A tryptophan on a strand of CutA, the bacterial divalent-cation tolerance protein, was the most distinctive residue of this binding site. Around it lay two tyrosines, a glutamate-bearing loop and a helical patch, and facing them was a 118-residue nanobody.

The target sequence: MILVATTTPDRATADAIAAALVEQRLAACVQISGPITSVYRWEGAVETGQEWLCTAKTTAERWLEVERLVTELHPYETPELIATPITHASPVYAEWLREQVAESAGRSR

The starting nanobody: QVQLVESGGGLVQAGGSLRLSCVVSGSIDLNYWFGWYRQAPGKQRELVAAIAKNGYPFYVDSVKGRFTISKDNAKKTVYLQMNSLKPEDTADYFCNLHRDPPPHGQVWGQGTQVTVSS

Predicted starting complex, target first:
Amino acid sequence: MILVATTTPDRATADAIAAALVEQRLAACVQISGPITSVYRWEGAVETGQEWLCTAKTTAERWLEVERLVTELHPYETPELIATPITHASPVYAEWLREQVAESAGRSR
Amino acid sequence: QVQLVESGGGLVQAGGSLRLSCVVSGSIDLNYWFGWYRQAPGKQRELVAAIAKNGYPFYVDSVKGRFTISKDNAKKTVYLQMNSLKPEDTADYFCNLHRDPPPHGQVWGQGTQVTVSS
């Protein structure tokens, strides 16, 4: 299982990406946090801006599809899109997560 | 430099339709995230509809089923088709795009006024 993080320029963009991921069964859930302060280098200067953080829970098997969808929907040319392994999860939550992002039941088993 | 120019606003009766246009200049293509926003007098600017780089549309609940966002790459134009208009749709309508993180990432048009009379 993986936790996928991306940042957006406003709340509406975060809402759109989160909805698409859950509706297409590419994430079990997405938390939206914000506004957050982002500090980064842009064209030689250190810049500060506001963003919203999307945190998606999904499986490693879904990573390439998540990457494709987020890249296609994301307003940035080079968005933050990273995955962190979930090393531990409660068994009931882990079972629920896998069920949400499974392809049609019984076809891939 | 990318520039956006909105048009197609005006006065319309409740239940009527308008098509807003956002003409994009200074770019080779429409490979951006575009949004239509509106601002009524005394209210904050709010997103109405958006279209992703790949053409996937998003709508807020208050306009779902009535408004349609689209783009025509050949005409370098983003559209907002507004049907079944209500007096509460009265606002200034703005097109924008994103490509880079804030503060550099947005371009706004100057807006077009829509007035829906009862």

Residues were numbered sequentially along each chain, not by an antibody scheme. All structures and binding outcomes were computed, and none was measured.

At the start, the nanobody's CDR3 reached that tryptophan, target W42, along with Y40, Y76 and E77. CDR2 lay against target A16, E72 and L73, while W33 of CDR1 rested on target P75.

Design 1 was K53R/D100V/P102I, and its predicted binding outlook was neutral. Binder K53 had hydrogen-bonded to the target backbone at T71, H74 and Y76, while D100 and P102 lay among the target's aromatic rings. The new pose was too uncertain to interpret, and the starting nanobody remained the running best.

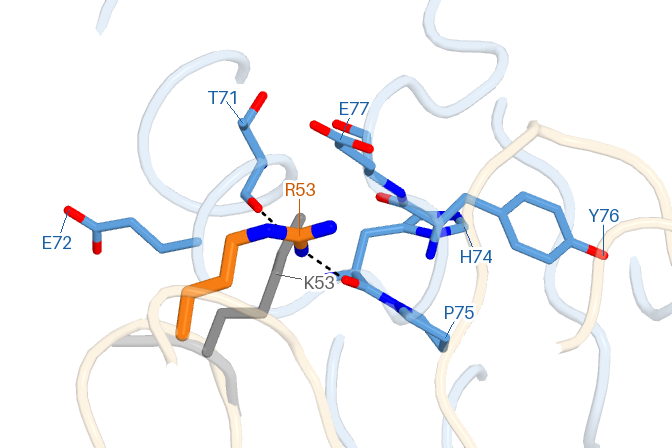
K53R near target T71, H74 and Y76, with the old side chain gray, the new one orange and target residues blue. The close-ups each come from a single predicted structure, whose polar contacts are dashed; the text follows the consensus of the predictions, so the two can differ.

Design 2, F58I/H98N, was predicted to strengthen binding greatly. In CDR2, F58 had touched target A16, whereas I58 met both A12 and A16. A compact, branched side chain may have suited this alanine surface better than a ring. In CDR3, N98 kept the histidine's contact with target P75 but not P9. Hydrogen bonds to target D10 and Y40 disappeared, so contacts only partly explained the gain. Both changes were carried forward.

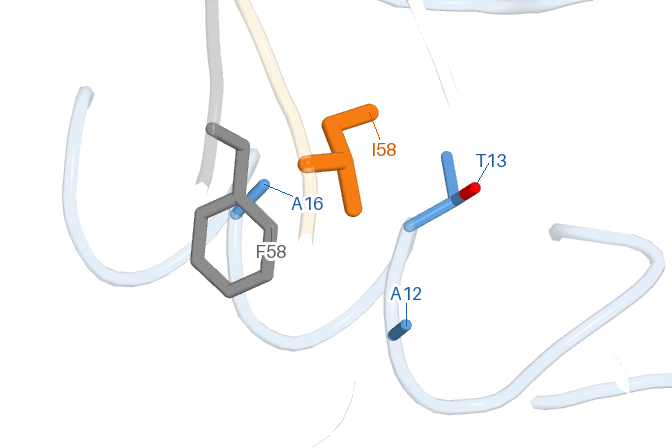
F58I beside target A12, T13 and A16.

Design 3, D100G/P101V, seemed in the model to hurt binding badly. Glycine removed a negative charge near target E77 but also gave up contact with W42. V101 retained target W42 and lost Y76, and binder R99 lost its backbone hydrogen bond to E77. Removing a proline while adding a glycine may have loosened CDR3 too much.

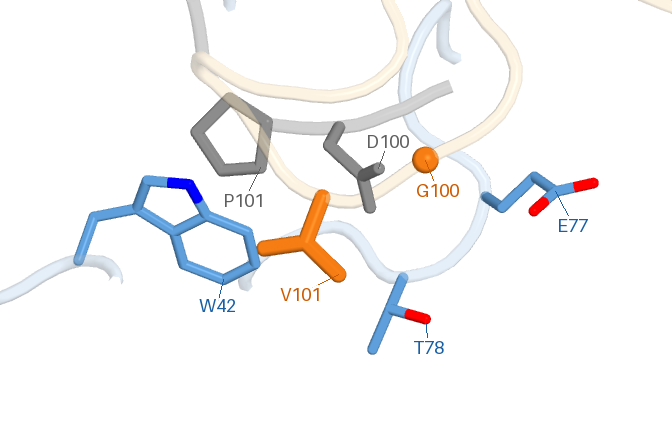
P101V and D100G near target W42, E77 and T78, with the old binder laid onto the new pose.

With design 4, N54R/I58Y/R99V, the target was expected to be bound far worse than by the running best. Binder N54 had touched target E72, I58 had covered the two alanines, and R99 had formed a salt bridge with E77. Valine could not supply that charge, but no reliable pose emerged to apportion blame.

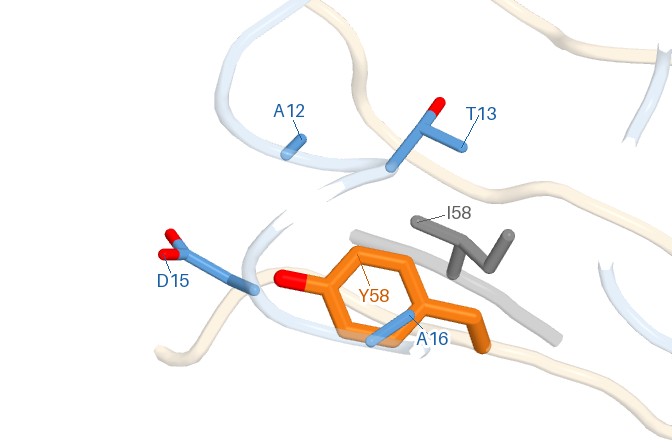
I58Y near target A12, T13, D15 and A16.

For design 5, Y56W/Y59F/N98I, the computed outlook was about neutral. The larger W56 extended the tyrosine's contact with target L73 to A20 and L69, and I98 added Y76 to P75. Binder position 59 went from grazing target A12 to making no consistent contact. The wider hydrophobic coverage brought no net gain, and design 2 stood.

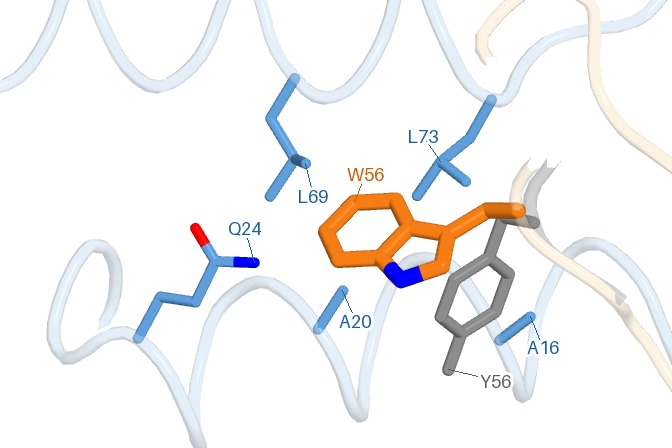
Y56W among target A20, L69 and L73.

Design 6, W33F/R99L, was predicted to weaken binding greatly. F33 touched target T13, H74 and P75, where tryptophan had met only P75. L99, however, merely brushed target E77, giving up both the salt bridge and the backbone hydrogen bond. That loss was a plausible cause, although binder K53 picked up its own salt bridge to E77.

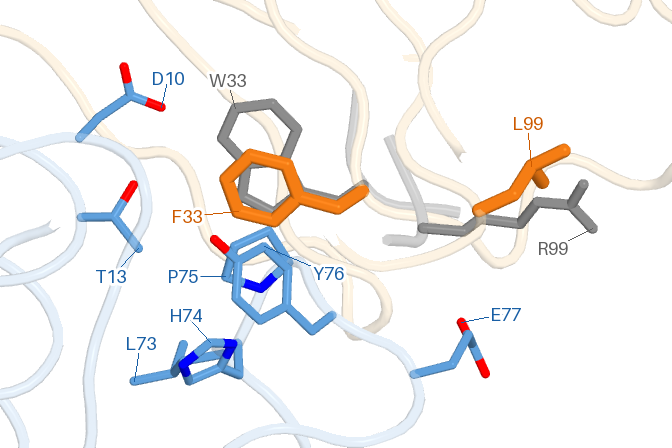
W33F and R99L near target T13, H74, P75 and E77.

Design 7, N54V/R99P, appeared to hurt predicted binding. V54 touched target E72 as asparagine had. P99 preserved the backbone hydrogen bond to target E77 but had no charge to pair with it, suggesting that arginine's side chain mattered as well. Binder N98 also lost target P75.

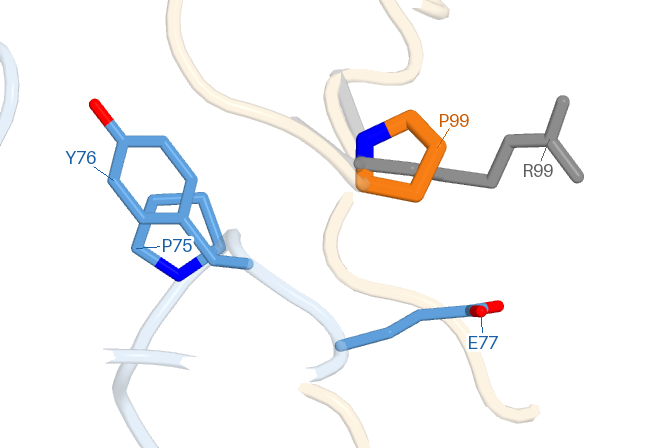
R99P beside target P75, Y76 and E77.

Following A52L/Y56R in design 8, binding was expected to be far worse than for the running best. Both original CDR2 residues had lain against target L73. Leucine may have crowded that spot, and arginine brought charge to a hydrophobic surface, but the pose was too uncertain to check either idea.

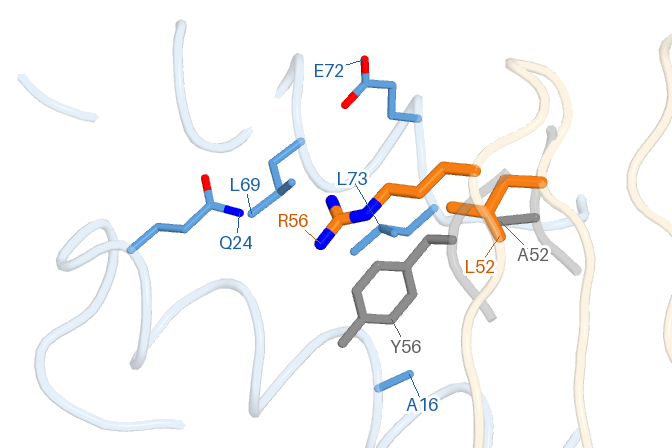
Y56R and A52L near target L69, E72 and L73.

Design 9, W33Y/H104W, had a strongly negative predicted outlook. Binder W33 had touched target P75, and H104 had hydrogen-bonded to W42 and E47. A bulky indole might have fitted poorly in the histidine's place, though no dependable pose showed this.

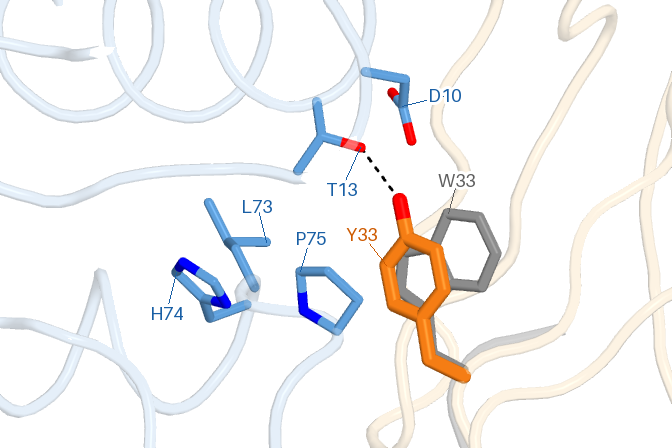
W33Y near target T13, L73, H74 and P75.

Design 10, Y59W/N98D, greatly weakened modelled binding. W59 only skimmed target A12, as tyrosine had, and D98 still touched P75, so the contacts did not explain the drop. One possibility was that an added negative charge was unwelcome at an already acidic site.

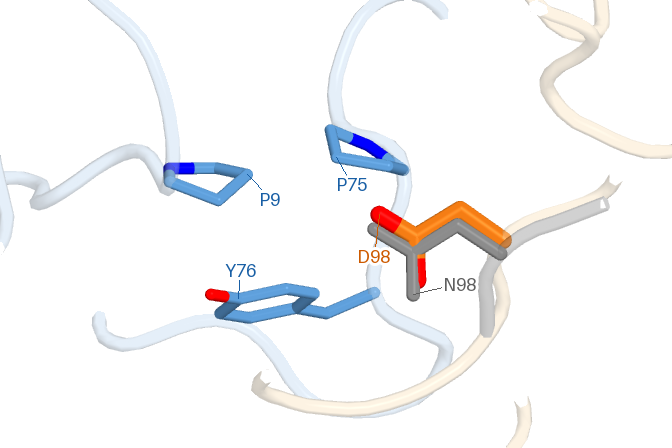
N98D beside target P9, P75 and Y76.

Design 11, Y56F/N98H, seemed by calculation to hurt binding. F56 kept target L73 without the tyrosine hydroxyl, and the restored histidine regained P9. Several hydrogen bonds appeared elsewhere, while binder I58 lost target A12. The result hinted that asparagine had contributed in design 2, but Y56F confounded the comparison.

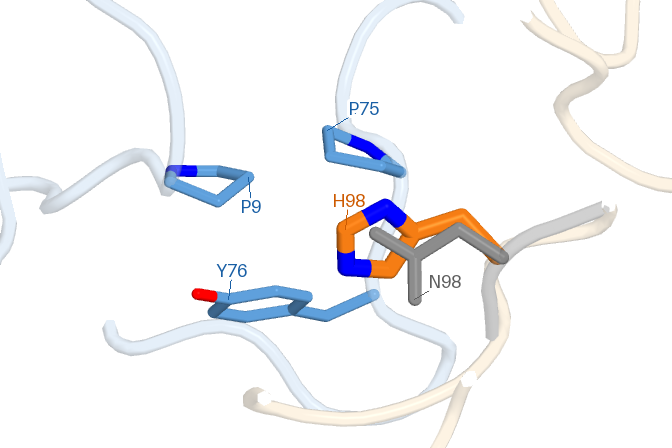
N98H beside target P9, P75 and Y76.

After D100G/P102G/H104A in design 12, the target was predicted to be bound better than by the running best. D100 had sat close to the like-charged target E77, whereas G100 made backbone hydrogen bonds to E77 and T78. G102 gave up proline's packing against target P9 and Y76. A104 traded histidine's hydrogen bonds for a backbone bond to target Y40 and nestled against Y40, W42 and E47. Smaller residues apparently let the main chain approach the target, this time with binder P101 intact, unlike in design 3. All three changes were kept.

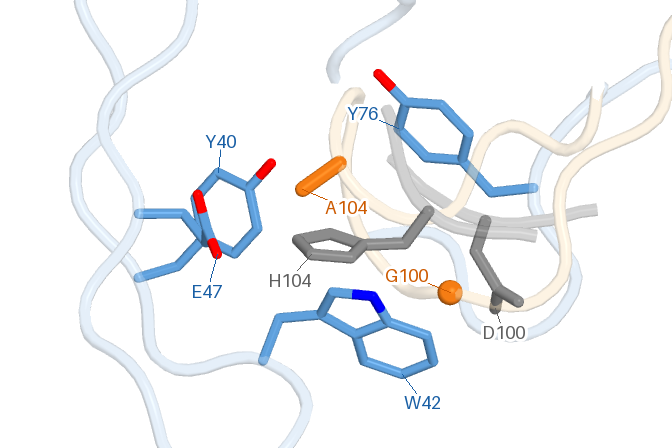
H104A and D100G near target Y40, W42, E47 and Y76.

The computed outlook for design 13, R99T/G102Q, was strongly negative. Threonine lost the salt bridge to target E77. Q102 leaned on target Y40, which glycine had only grazed, but binder G100 lost its bond to T78. Once again, a predicted decline accompanied the removal of arginine.

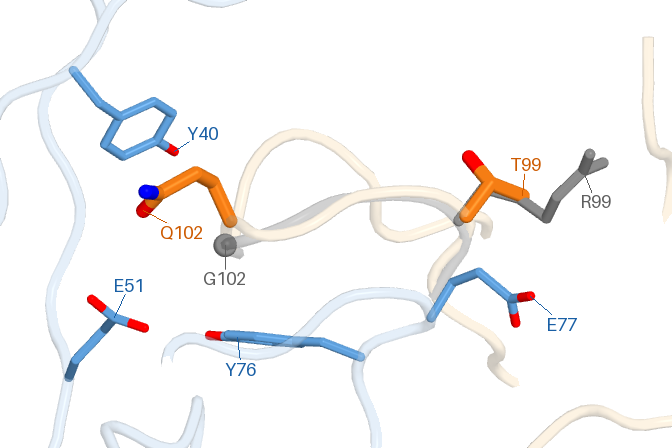
G102Q and R99T near target Y40, E51, Y76 and E77.

Design 14, K53R/I58R/A104L, was predicted to weaken binding sharply. R53 kept only the bond to target Y76, losing lysine's backbone partners T71 and E72. R58 left target A16 for L73, placing charge against a hydrophobic residue. L104 retained alanine's contacts and added a backbone bond to target W42, so the CDR2 changes looked the likelier culprits.

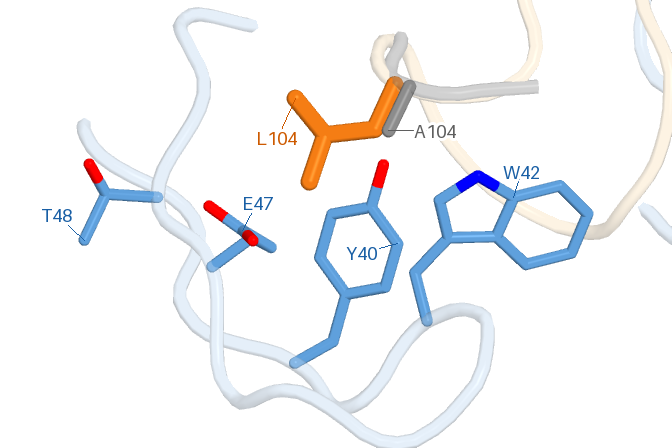
A104L among target Y40, W42 and E47.

Design 15, W33Y/N54D/G102F, appeared very harmful to modelled binding. Y33 still touched target H74 and P75 but lacked tryptophan's hydrogen bond to the L73 backbone. D54 replaced a hydrogen bond to target E72 with a like charge, probably a repulsive one. F102 settled against target Y40 without rescuing the design.

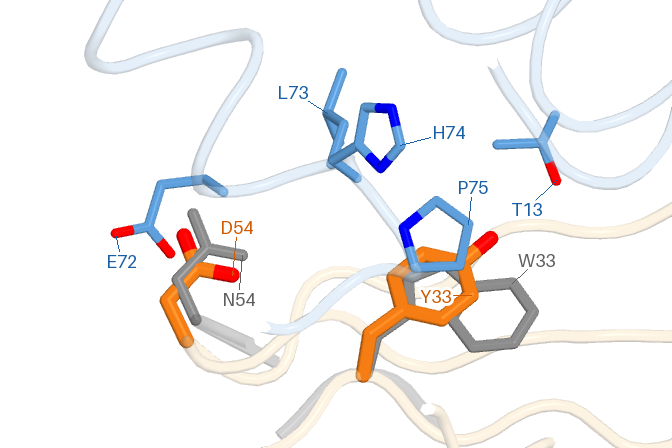
W33Y and N54D near target E72, L73, H74 and P75.

With design 16, P103N/A104V, much poorer binding was expected than with the running best. P103 had rested against target Y40 and E51, whereas N103 hardly reached E47. V104 shifted to target W42 and E43, losing the backbone bond to Y40. Replacing a rigid proline and adding a branched neighbour may have reshaped the loop.

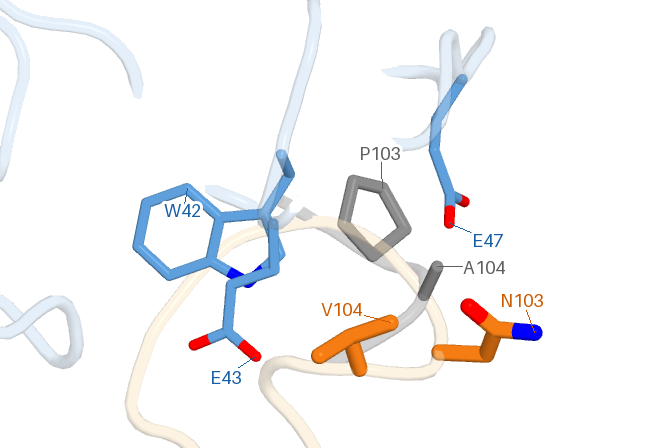
A104V and P103N near target W42, E43 and E47, with the old binder laid onto the new pose.

Design 17, W33F/Q106A, had a positive predicted outlook. F33 gave up the hydrogen bond to target L73 but made side-chain contacts with T13, L73, H74 and P75, and binder Y56 returned to L73. Position 106 made no steady contact before or after. The phenylalanine's fit was the more visible explanation, though an indirect effect of Q106A remained possible. Its presence here also pointed toward R99L as the problem in design 6. Both changes were kept.

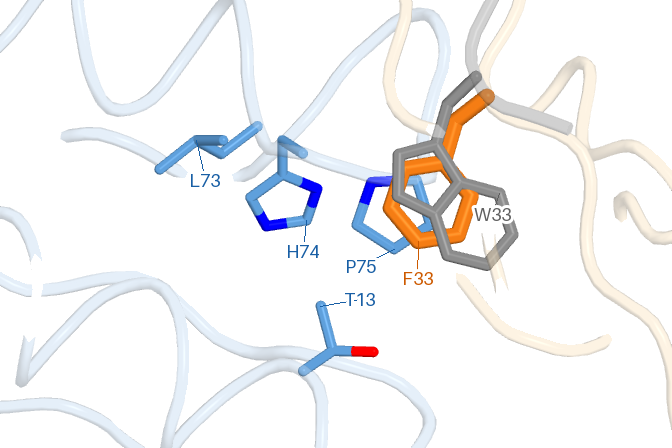
W33F among target T13, L73, H74 and P75.

Design 17 was the overall best. It carried W33F/F58I/H98N/D100G/P102G/H104A/Q106A, had a confidently modelled interface, and was predicted to bind far better than the start.

The final nanobody: QVQLVESGGGLVQAGGSLRLSCVVSGSIDLNYFFGWYRQAPGKQRELVAAIAKNGYPIYVDSVKGRFTISKDNAKKTVYLQMNSLKPEDTADYFCNLNRGPGPAGAVWGQGTQVTVSS

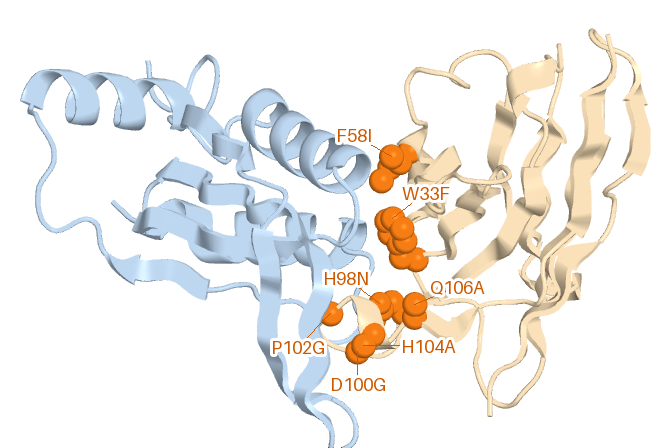
The final complex, with the target pale blue, the binder pale orange and side chains differing from the start as orange spheres.

Because changes always came in groups, the lessons were inferences. Against the target's helices and P75, the predictions favored uncharged packing: binder F33 over T13 and L73 to P75, a small A52 and an aromatic residue at 56 against L73, and a branched I58 over A12 and A16. Beside these, binder K53 bonded to the target backbone, and neutral N54 met E72.

In CDR3, the predictions favored N98 and a positive R99 at target E77, followed by a loop of small residues and prolines. Binder G100 and A104 offered backbone hydrogen bonds, G102 added no bulk, and P101 and P103 lay against target W42 and Y40. Designs were predicted to fare worse when they replaced R99 or either of those prolines, added acids at 54 or 98, put arginine at 56 or 58, or enlarged G102.